Biochemist: What is the target, and where does the binder sit?

Structural biologist: It is a nucleotidyltransferase from an unclassified Synechococcus, possibly just one domain. The site spans helices, strands and loops, mixing acidic and hydrophobic side chains. The structures are computed, and the effects on binding are predictions from those models rather than measurements.

Biochemist: The target sequence is MAMASPPSNSNTVAEIRERKLQRRLADLRDSAERLVVGCPGGSLWLFGSLARGDWDAYSDVDMLAIAATSEDAETLADAVFSHQVADDVLALSTTEWERLRCSQDPYWQAISRDALCLAKG

The starting nanobody, numbered sequentially rather than by an antibody scheme, is QVQLVETGGGLVQPGGSLRLSCTASGFNFSIKPMTWYRQAPGKQRELVAVILNYRSRTNYTDSVRGRFTISRDNTKNMVYLQMNSLKPEDTAVYYCNVFVSGSWGQGTQVTVSS

The predicted pose of the binder on its target:
């Protein structure tokens, strides 16, 4: 009995992992776009292992909620968390975002370096 | 205004333990990451530990991982640092901070010496 040849495309472990990542990112972008509608001038960003592409099935979804004021950023972050879009959300005013981007601490530097914009309101 | 008050420092022998406390006010504590920094004489302040707000996930600088534990109590607006297996190189003034705030308390001195 002859075995059918496997398809020549798209089913390696690496290809399956990449497709799962892209679907996960697309779902996050869709959710982020819906959430930022309620926050004009706000934005939502991904950071951490998912933003770097070095994730596994158990990796957390980490996001930044950025807005002109701390109050607006907090409201946006609460919406992200209450809709279960992310496991952790950091609320940042634009002033706080600038401080994070200019920080010399490796932990904060990694967050700003890795950050990937998902949506802007 | 952000205000931060650190307590619990002291003199301890190598291998000993201390628990630092920080009382925080002037911001919405429960939704902000909290941190501990330390500054040894002649050195720059360095990040020691981070605790996030929603799921209270933690991160540590390598030299304290497994020995120090950061925790928070959102009902009391407090953050803590449990320091075990203390070493002379842990000697420093310890500061808590909120995320990337430019505001600092006076800190609390930890001295590890035989």
């Amino acid at each position: 009995m002859a075995m059918a040849s496997p398809p020549s495309n798209s089913n390696t472990v690496a290809e399956i992992r990449e497709r799962k990542l892209q679907r996960r990112l697309a779902d996050l972008r869709d959710s982020a776009e819906r959430l930022v509608v309620g926050c004009p001038g706000g934005s939502l960003w991904l950071f951490g292992s998912l933003a770097r592409g070095d994730w596994d099935a158990y990796s957390d979804v980490d996001m930044l909620a950025i807005a002109a004021t701390s109050e607006d950023a907090e409201t946006l972050a609460d919406a992200v968390f209450s809709h279960q879009v992310a496991d952790d959300v950091l609320a940042l005013s634009t002033t706080e975002w600038e401080r994070l981007r200019c920080s010399q601490d490796p932990y904060w530097q990694a967050i700003s370096r890795d950050a990937l914009c998902l949506a802007k309101g | 205004q952000v205000q931060l008050v650190e307590t619990g420092g002291g003199l301890v022998q190598p291998g000993g333990s201390l628990r630092l406390s920080c009382t925080a006010s002037g911001f919405n504590f429960s939704i902000k990451p909290m941190t501990w920094y330390r500054q040894a004489p002649g050195k720059q302040r360095e990040l020691v530990a981070v605790i996030l707000n929603y799921r209270s996930r933690t991160n540590y600088t390598d030299s304290v991982r497994g020995r120090f534990t950061i925790s928070r109590d959102n009902t009391k607006n407090m953050v803590y640092l449990q320091m075990n297996s203390l070493k002379p190189e842990d000697t420093a003034v310890y500061y808590c901070n909120v995320f990337v705030s430019g505001s600092w308390g006076q800190g609390t001195q930890v001295t590890v010496s035989s």

Changed positions are always the binder's, and the residues they contact are the target's. The best design so far serves as the reference. The first step changes N to S at position 28, P to M at position 33 and S to L at position 101. What happens?

Structural biologist: N28 grazes E74, P33 rests on L90, and S101 brushes R99. The set is predicted to be damaging. M33 also reaches Y107 and W108, and L101 presses on R99, but binder Y37 loses its hydrogen bond to D105 and binder F99 leaves L90. The added bulk may displace neighbours.

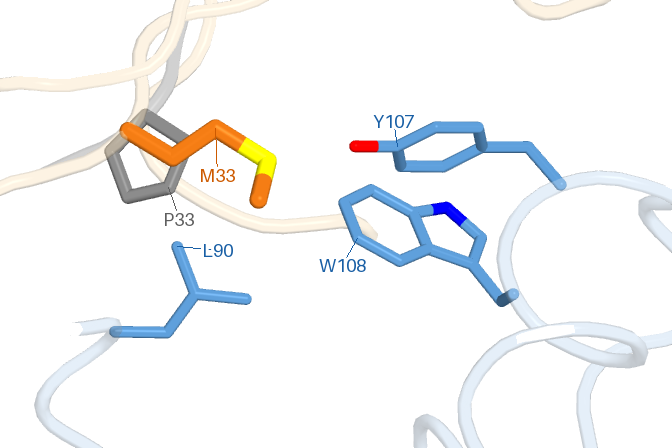
P to M at position 33, with the old side chain gray, the new one orange, and target L90, Y107 and W108 blue. In every panel, a dashed line is a polar contact in that particular model; the text goes by what most predictions agree on, which may be fewer bonds.

Biochemist: What about N to Y at position 28, N to V at position 53 and Y to N at position 54?

Structural biologist: N28 skims E74, N53 hydrogen-bonds to the V89 backbone, and Y54 bonds to D78 while touching F81 and V89. These too are predicted to be damaging. Y28 finds no stable partner. N54 bonds to D87 and D88 instead, which may not repay the lost bonds to D78 and V89.

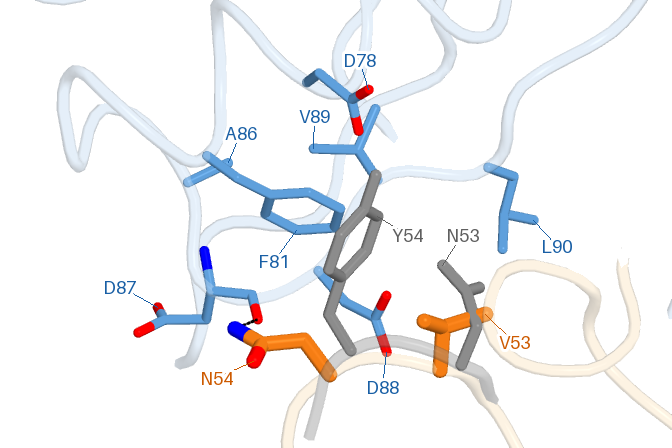
Y to N at position 54 and N to V at position 53, near target D78, F81, D88 and V89.

Biochemist: And K to R at position 32, P to A at position 33 and F to V at position 99?

Structural biologist: K32 pairs with E96 and bonds to the A91 backbone. P33 touches L90, and F99 meets L90, L92, L100 and W108. The combination is predicted to be strongly advantageous and becomes the reference. R32 keeps lysine's bonds and adds a salt bridge to E74, while binder L47 gains W108. Smaller residues at 33 and 99 may allow closer seating, though this step cannot apportion credit.

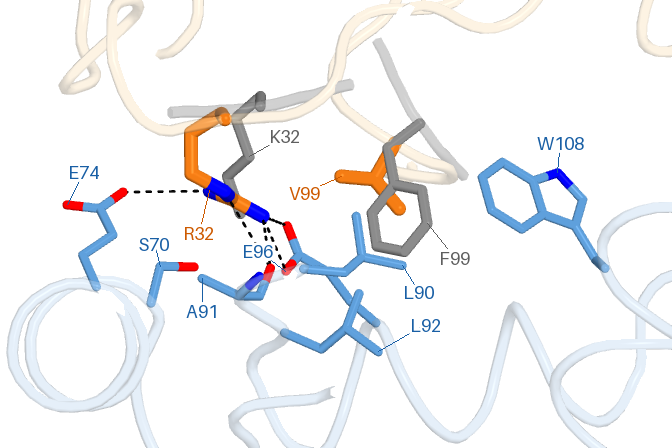
F to V at position 99 and K to R at position 32, with target E74, L90, E96 and W108.

Biochemist: How about T to S at position 35, Y to H at position 54 and V to S at position 100?

Structural biologist: T35 touches W108, Y54 engages D78, F81, D88 and V89, and V100 lies against E96, R99, L100 and W108. The prediction is severely damaging. H54 keeps only F81, and although S100 makes hydrogen bonds, neither serine holds W108. Stripping nonpolar cover from that tryptophan is probably costly.

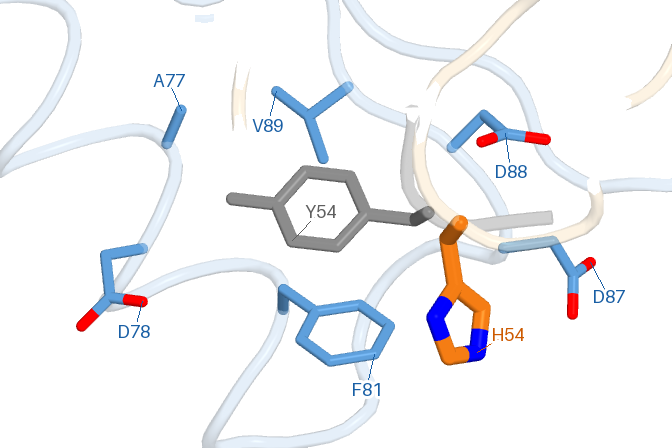
Y to H at position 54, beside target D78, F81 and V89.

Biochemist: What does V to I at position 50 do alone?

Structural biologist: V50 sits against Y107 and W108. The change is predicted to be damaging, so valine stays. I50 touches both rings, but binder T35 loses W108, suggesting little room for an extra carbon.

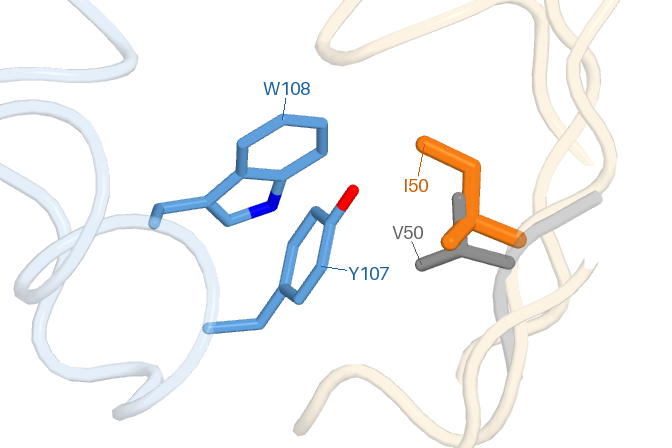
V to I at position 50, against target Y107 and W108.

Biochemist: And N to R at position 28?

Structural biologist: N28 hardly reaches E74. Arginine is predicted to be tolerated, with no real gain, and is not kept. It contacts E74 and forms a salt bridge with D78, but at the rim, the cost of shedding water may cancel that attraction.

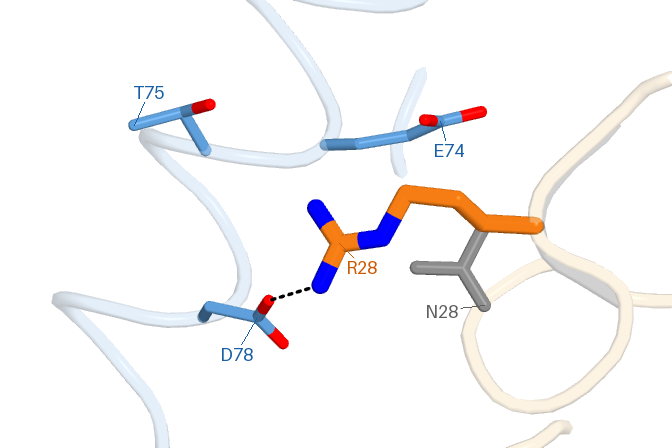
N to R at position 28, near target E74 and D78.

Biochemist: Suppose we change I to L at position 31, L to M at position 52 and Y to M at position 54?

Structural biologist: I31 touches E74, L52 touches D88, and Y54 spans D78, F81, D88 and V89. Together they are predicted to be tolerated, leaving the reference as it is. L31 adds D78 and F81, and M52 adds L90, perhaps offsetting M54 retaining only F81.

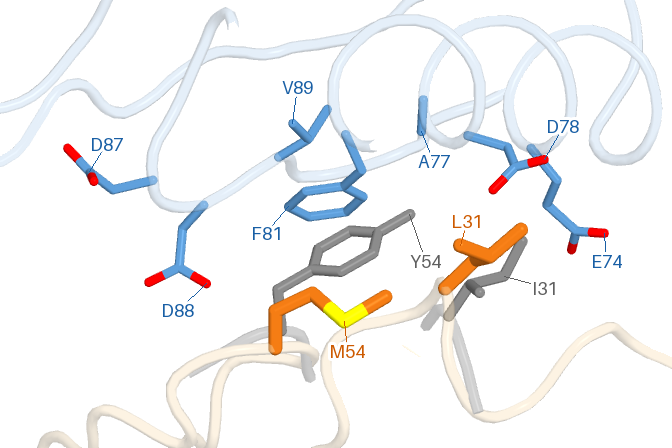
Y to M at position 54 and I to L at position 31, with target E74, D78 and F81.

Biochemist: What of L to N at position 52, Y to D at position 54 and G to P at position 102?

Structural biologist: L52 rests on D88, Y54 holds its patch around F81, and G102 grazes R99. This is predicted to be highly damaging. The binder docks differently, with N52 bonding to D78, P102 against R99 and L100, and D54 lacking a steady partner. The acidic surface plausibly repels aspartate.

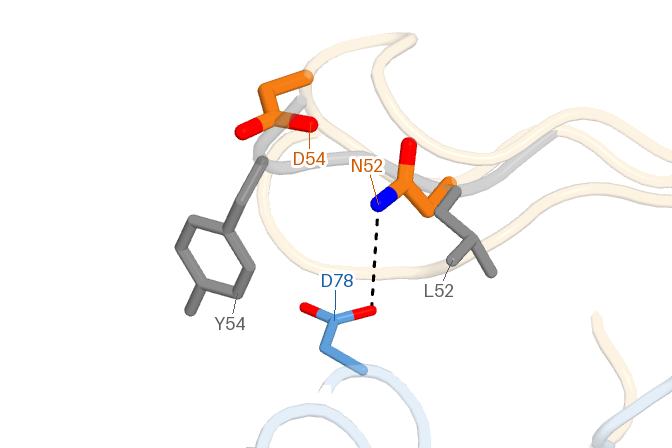
Y to D at position 54 and L to N at position 52, near target D78, with the old binder overlaid on the new pose.

Biochemist: Then R to K at position 57?

Structural biologist: R57 forms salt bridges with D60, D62 and D88. Lysine is predicted to be tolerated, without displacing the reference. It retains D60 and D62, so positive charge may matter more here than exact shape.

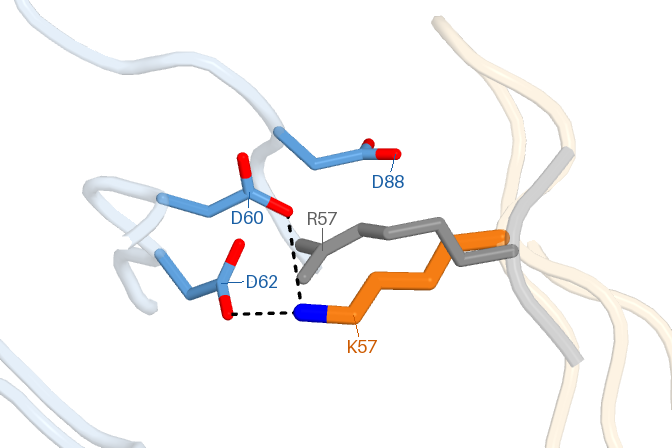
R to K at position 57, facing target D60, D62 and D88.

Biochemist: And N to A at position 28, R to T at position 32 and N to R at position 53?

Structural biologist: N28 brushes E74, R32 links E74, E96 and A91, and N53 now only skims D88 and V89. The models predict a damaging result. A28 has no lasting contact, and T32 keeps only A91. R53 pairs with E74, but apparently cannot replace the bridge across both glutamates.

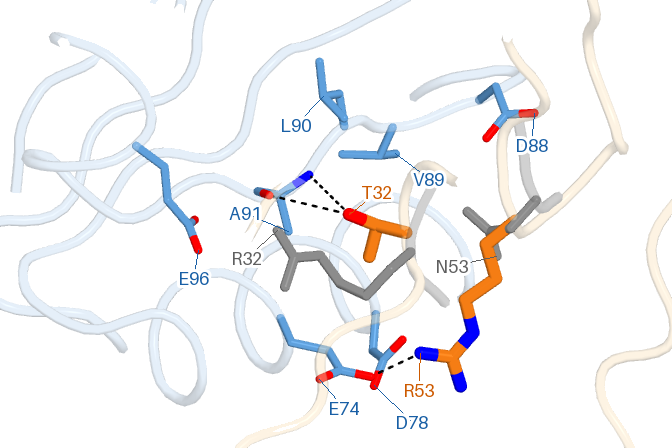
R to T at position 32 and N to R at position 53, with target E74, A91 and E96.

Biochemist: What happens with V to Y at position 50?

Structural biologist: V50 nestles against Y107 and W108. Tyrosine is predicted to be severely damaging, and no reliable binding arrangement emerges. As with isoleucine, crowding is the likely cause.

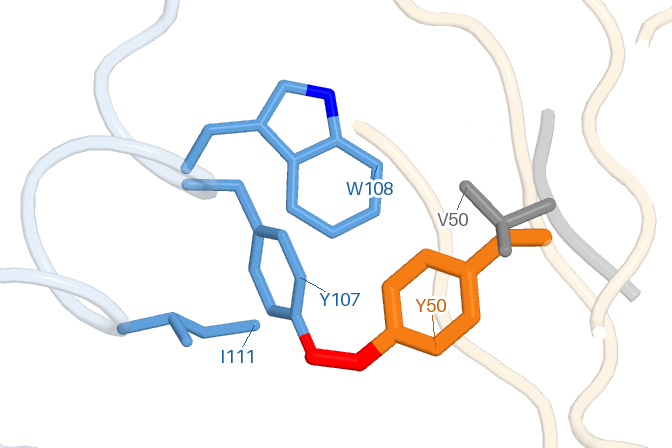
V to Y at position 50, beside target Y107, W108 and I111.

Biochemist: And R to Y at position 32?

Structural biologist: R32 pairs with E74 and E96 and bonds to A91. Here the prediction is strongly damaging, with no trustworthy docking. A rigid, neutral ring presumably suits the space between those acids poorly.

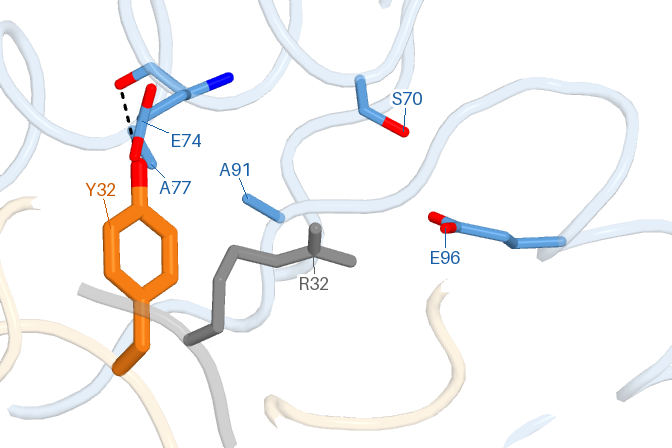
R to Y at position 32, near target E74, A91 and E96.

Biochemist: How does R to K at position 32 fare?

Structural biologist: Starting from the same E74, A91 and E96 contacts, this reversion is predicted to be damaging. K32 holds only E96. Arginine's longer, forked head seems better at spanning the site, which supports its contribution to the earlier gain.

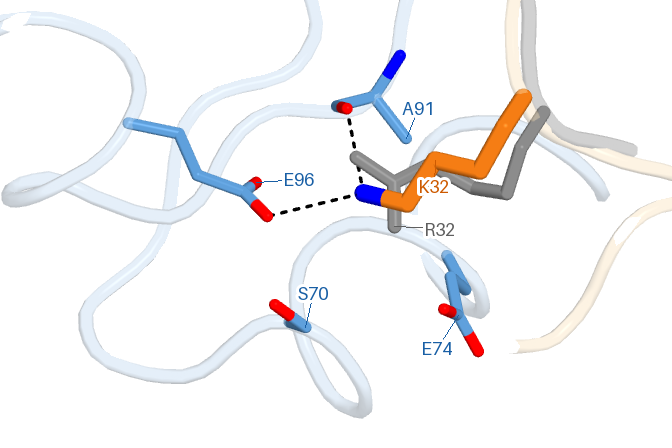
R to K at position 32, with target E74, A91 and E96.

Biochemist: What about N to G at position 53?

Structural biologist: N53 only brushes D88 and V89. Glycine is predicted to be advantageous and enters the reference. It merely grazes D88, and binder R55 loses a backbone bond to that residue, so contacts do not explain the gain. Glycine might relieve strain in CDR2.

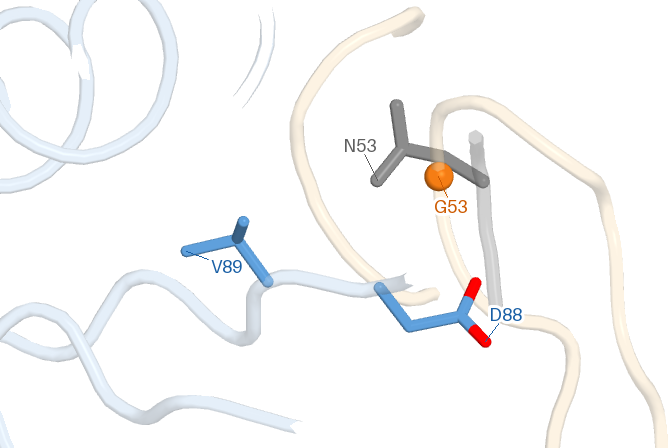
N to G at position 53, beside target D88 and V89.

Biochemist: And F to L at position 27, I to L at position 31 and Y to S at position 54?

Structural biologist: F27 skims E74, and I31 touches E74 and D78. Y54 lies on F81 and now bonds to the backbone of A77 and D78. The set is predicted to be highly damaging. L31 gains a backbone bond with A91, but S54 keeps only F81, and binder V99 and V100 lose L90 and E96 respectively. Smaller residues may leave the loops poorly supported.

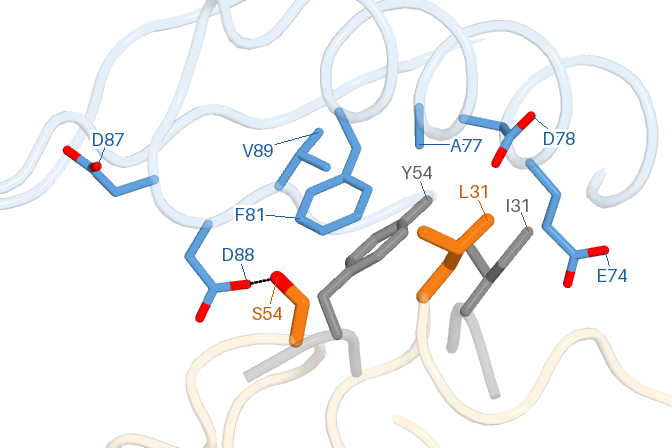
I to L at position 31 and Y to S at position 54, near target A77, D78 and F81.

Biochemist: What comes of I to M at position 31, R to K at position 32 and S to G at position 101?

Structural biologist: I31 meets E74 and D78, R32 bridges E74 and E96, and S101 grazes E96 and R99. These are predicted to be severely damaging. M31 keeps the same partners and the G101 backbone bonds to R99, but K32 loses E96. Lysine again fails to span the glutamates, probably explaining part of the loss.

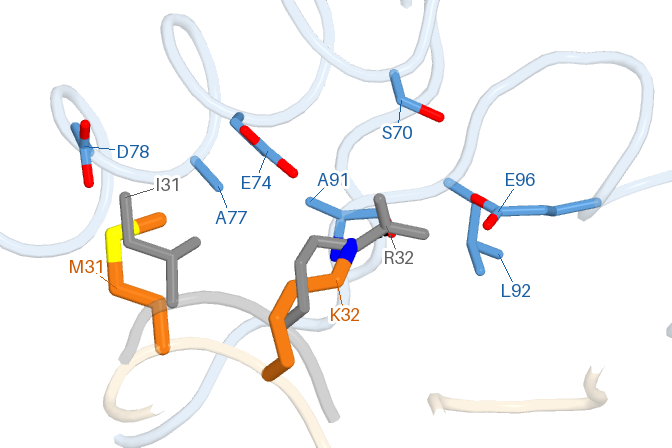
R to K at position 32 and I to M at position 31, with target E74, D78 and E96.

Biochemist: And L to M at position 52, Y to R at position 54 and S to G at position 101?

Structural biologist: L52 touches D88, Y54 engages A77, D78 and F81, and S101 brushes E96 and R99. The trio is predicted to be advantageous and is carried forward. M52 adds L90, R54 lies against F81 and bonds to its backbone, and G101 bonds to R99. Extra packing and hydrogen bonding may help, but no change is isolated.

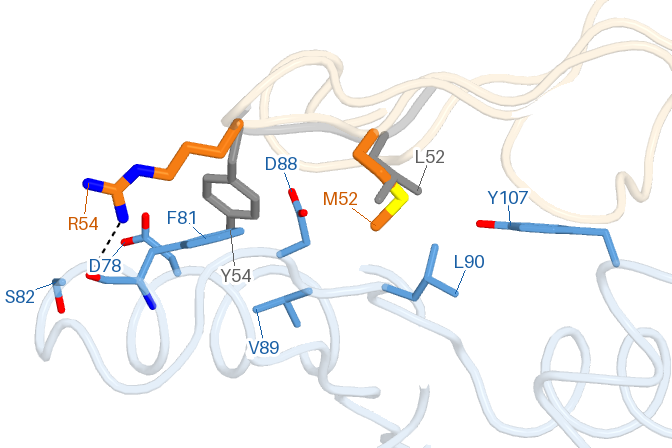
Y to R at position 54 and L to M at position 52, with target F81, D88 and L90.

Biochemist: How about F to L at position 27, V to K at position 50 and R to V at position 57?

Structural biologist: F27 grazes E74, V50 meets Y107 and W108, and R57 pairs with D60, D62 and D88. A strongly damaging outcome is predicted, with no dependable placement of the binder. Crowding a charge against the rings while removing one from the aspartates could account for it.

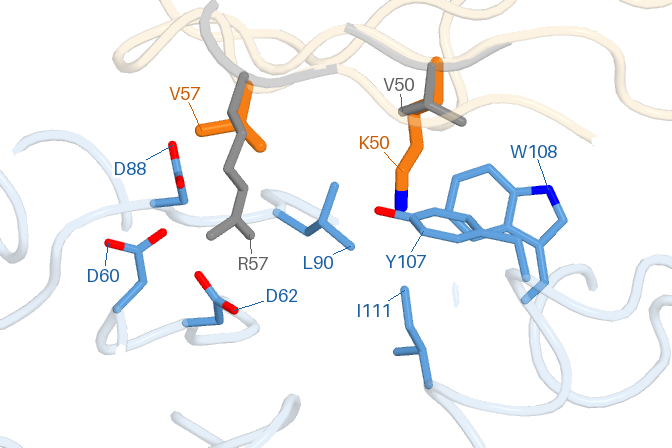
V to K at position 50 and R to V at position 57, overlaid on the earlier pose near target D60, D62, Y107 and W108.

Biochemist: And I to K at position 31, R to N at position 55 and G to Y at position 102?

Structural biologist: I31 touches E74, D78 and F81, R55 pairs with D60 and D88, and G102 skims R99. This is predicted to be damaging. K31 forms a salt bridge with D78 but leaves F81, N55 hydrogen-bonds to D87 and D88, and Y102 bonds to E96. The new links seemingly do not repay the lost packing and charge pairs.

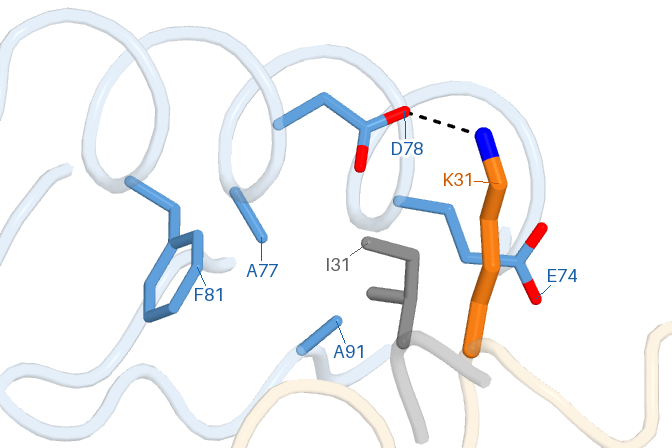
I to K at position 31, beside target E74, D78 and F81.

Biochemist: Which design is best overall?

Structural biologist: The one carrying R32, A33, M52, G53, R54, V99 and G101. It is predicted to bind far better than the start, with a confidently modelled interface. Its sequence is QVQLVETGGGLVQPGGSLRLSCTASGFNFSIRAMTWYRQAPGKQRELVAVIMGRRSRTNYTDSVRGRFTISRDNTKNMVYLQMNSLKPEDTAVYYCNVVVGGSWGQGTQVTVSS

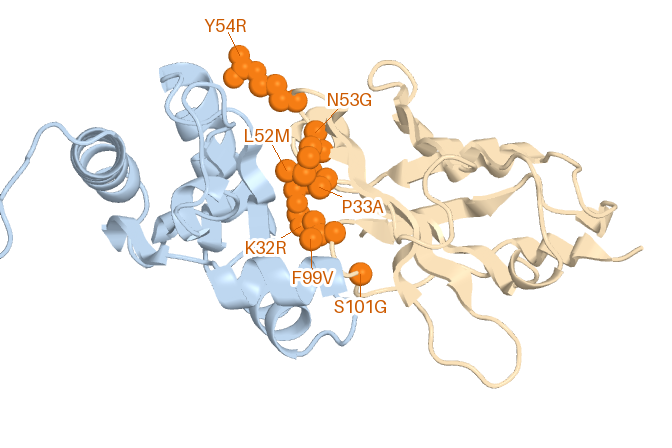
The final complex, with the target pale blue, the binder pale orange and side chains differing from the start as orange spheres.

Biochemist: So what does this target want?

Structural biologist: The predictions favor arginine at binder position 32, spanning target E74 and E96, and positive side chains at 55 and 57 facing target D60, D62 and D88. Lysine serves at 57, but falls short at 32.

Around target L92, Y107 and W108, they favor compact packing from binder T35, L47, V50, V99 and V100, with binder Y37 hydrogen-bonding to W108. They prefer glycine at 53 and, on evidence from combined changes, a hydrophobic residue at 31, methionine at 52 reaching target L90, and a long side chain at 54 against target F81.

They argue against enlarging position 50, replacing arginine at 32 and, less certainly, putting short polar or acidic residues at 54. An extra salt bridge at the rim does not by itself improve predicted binding.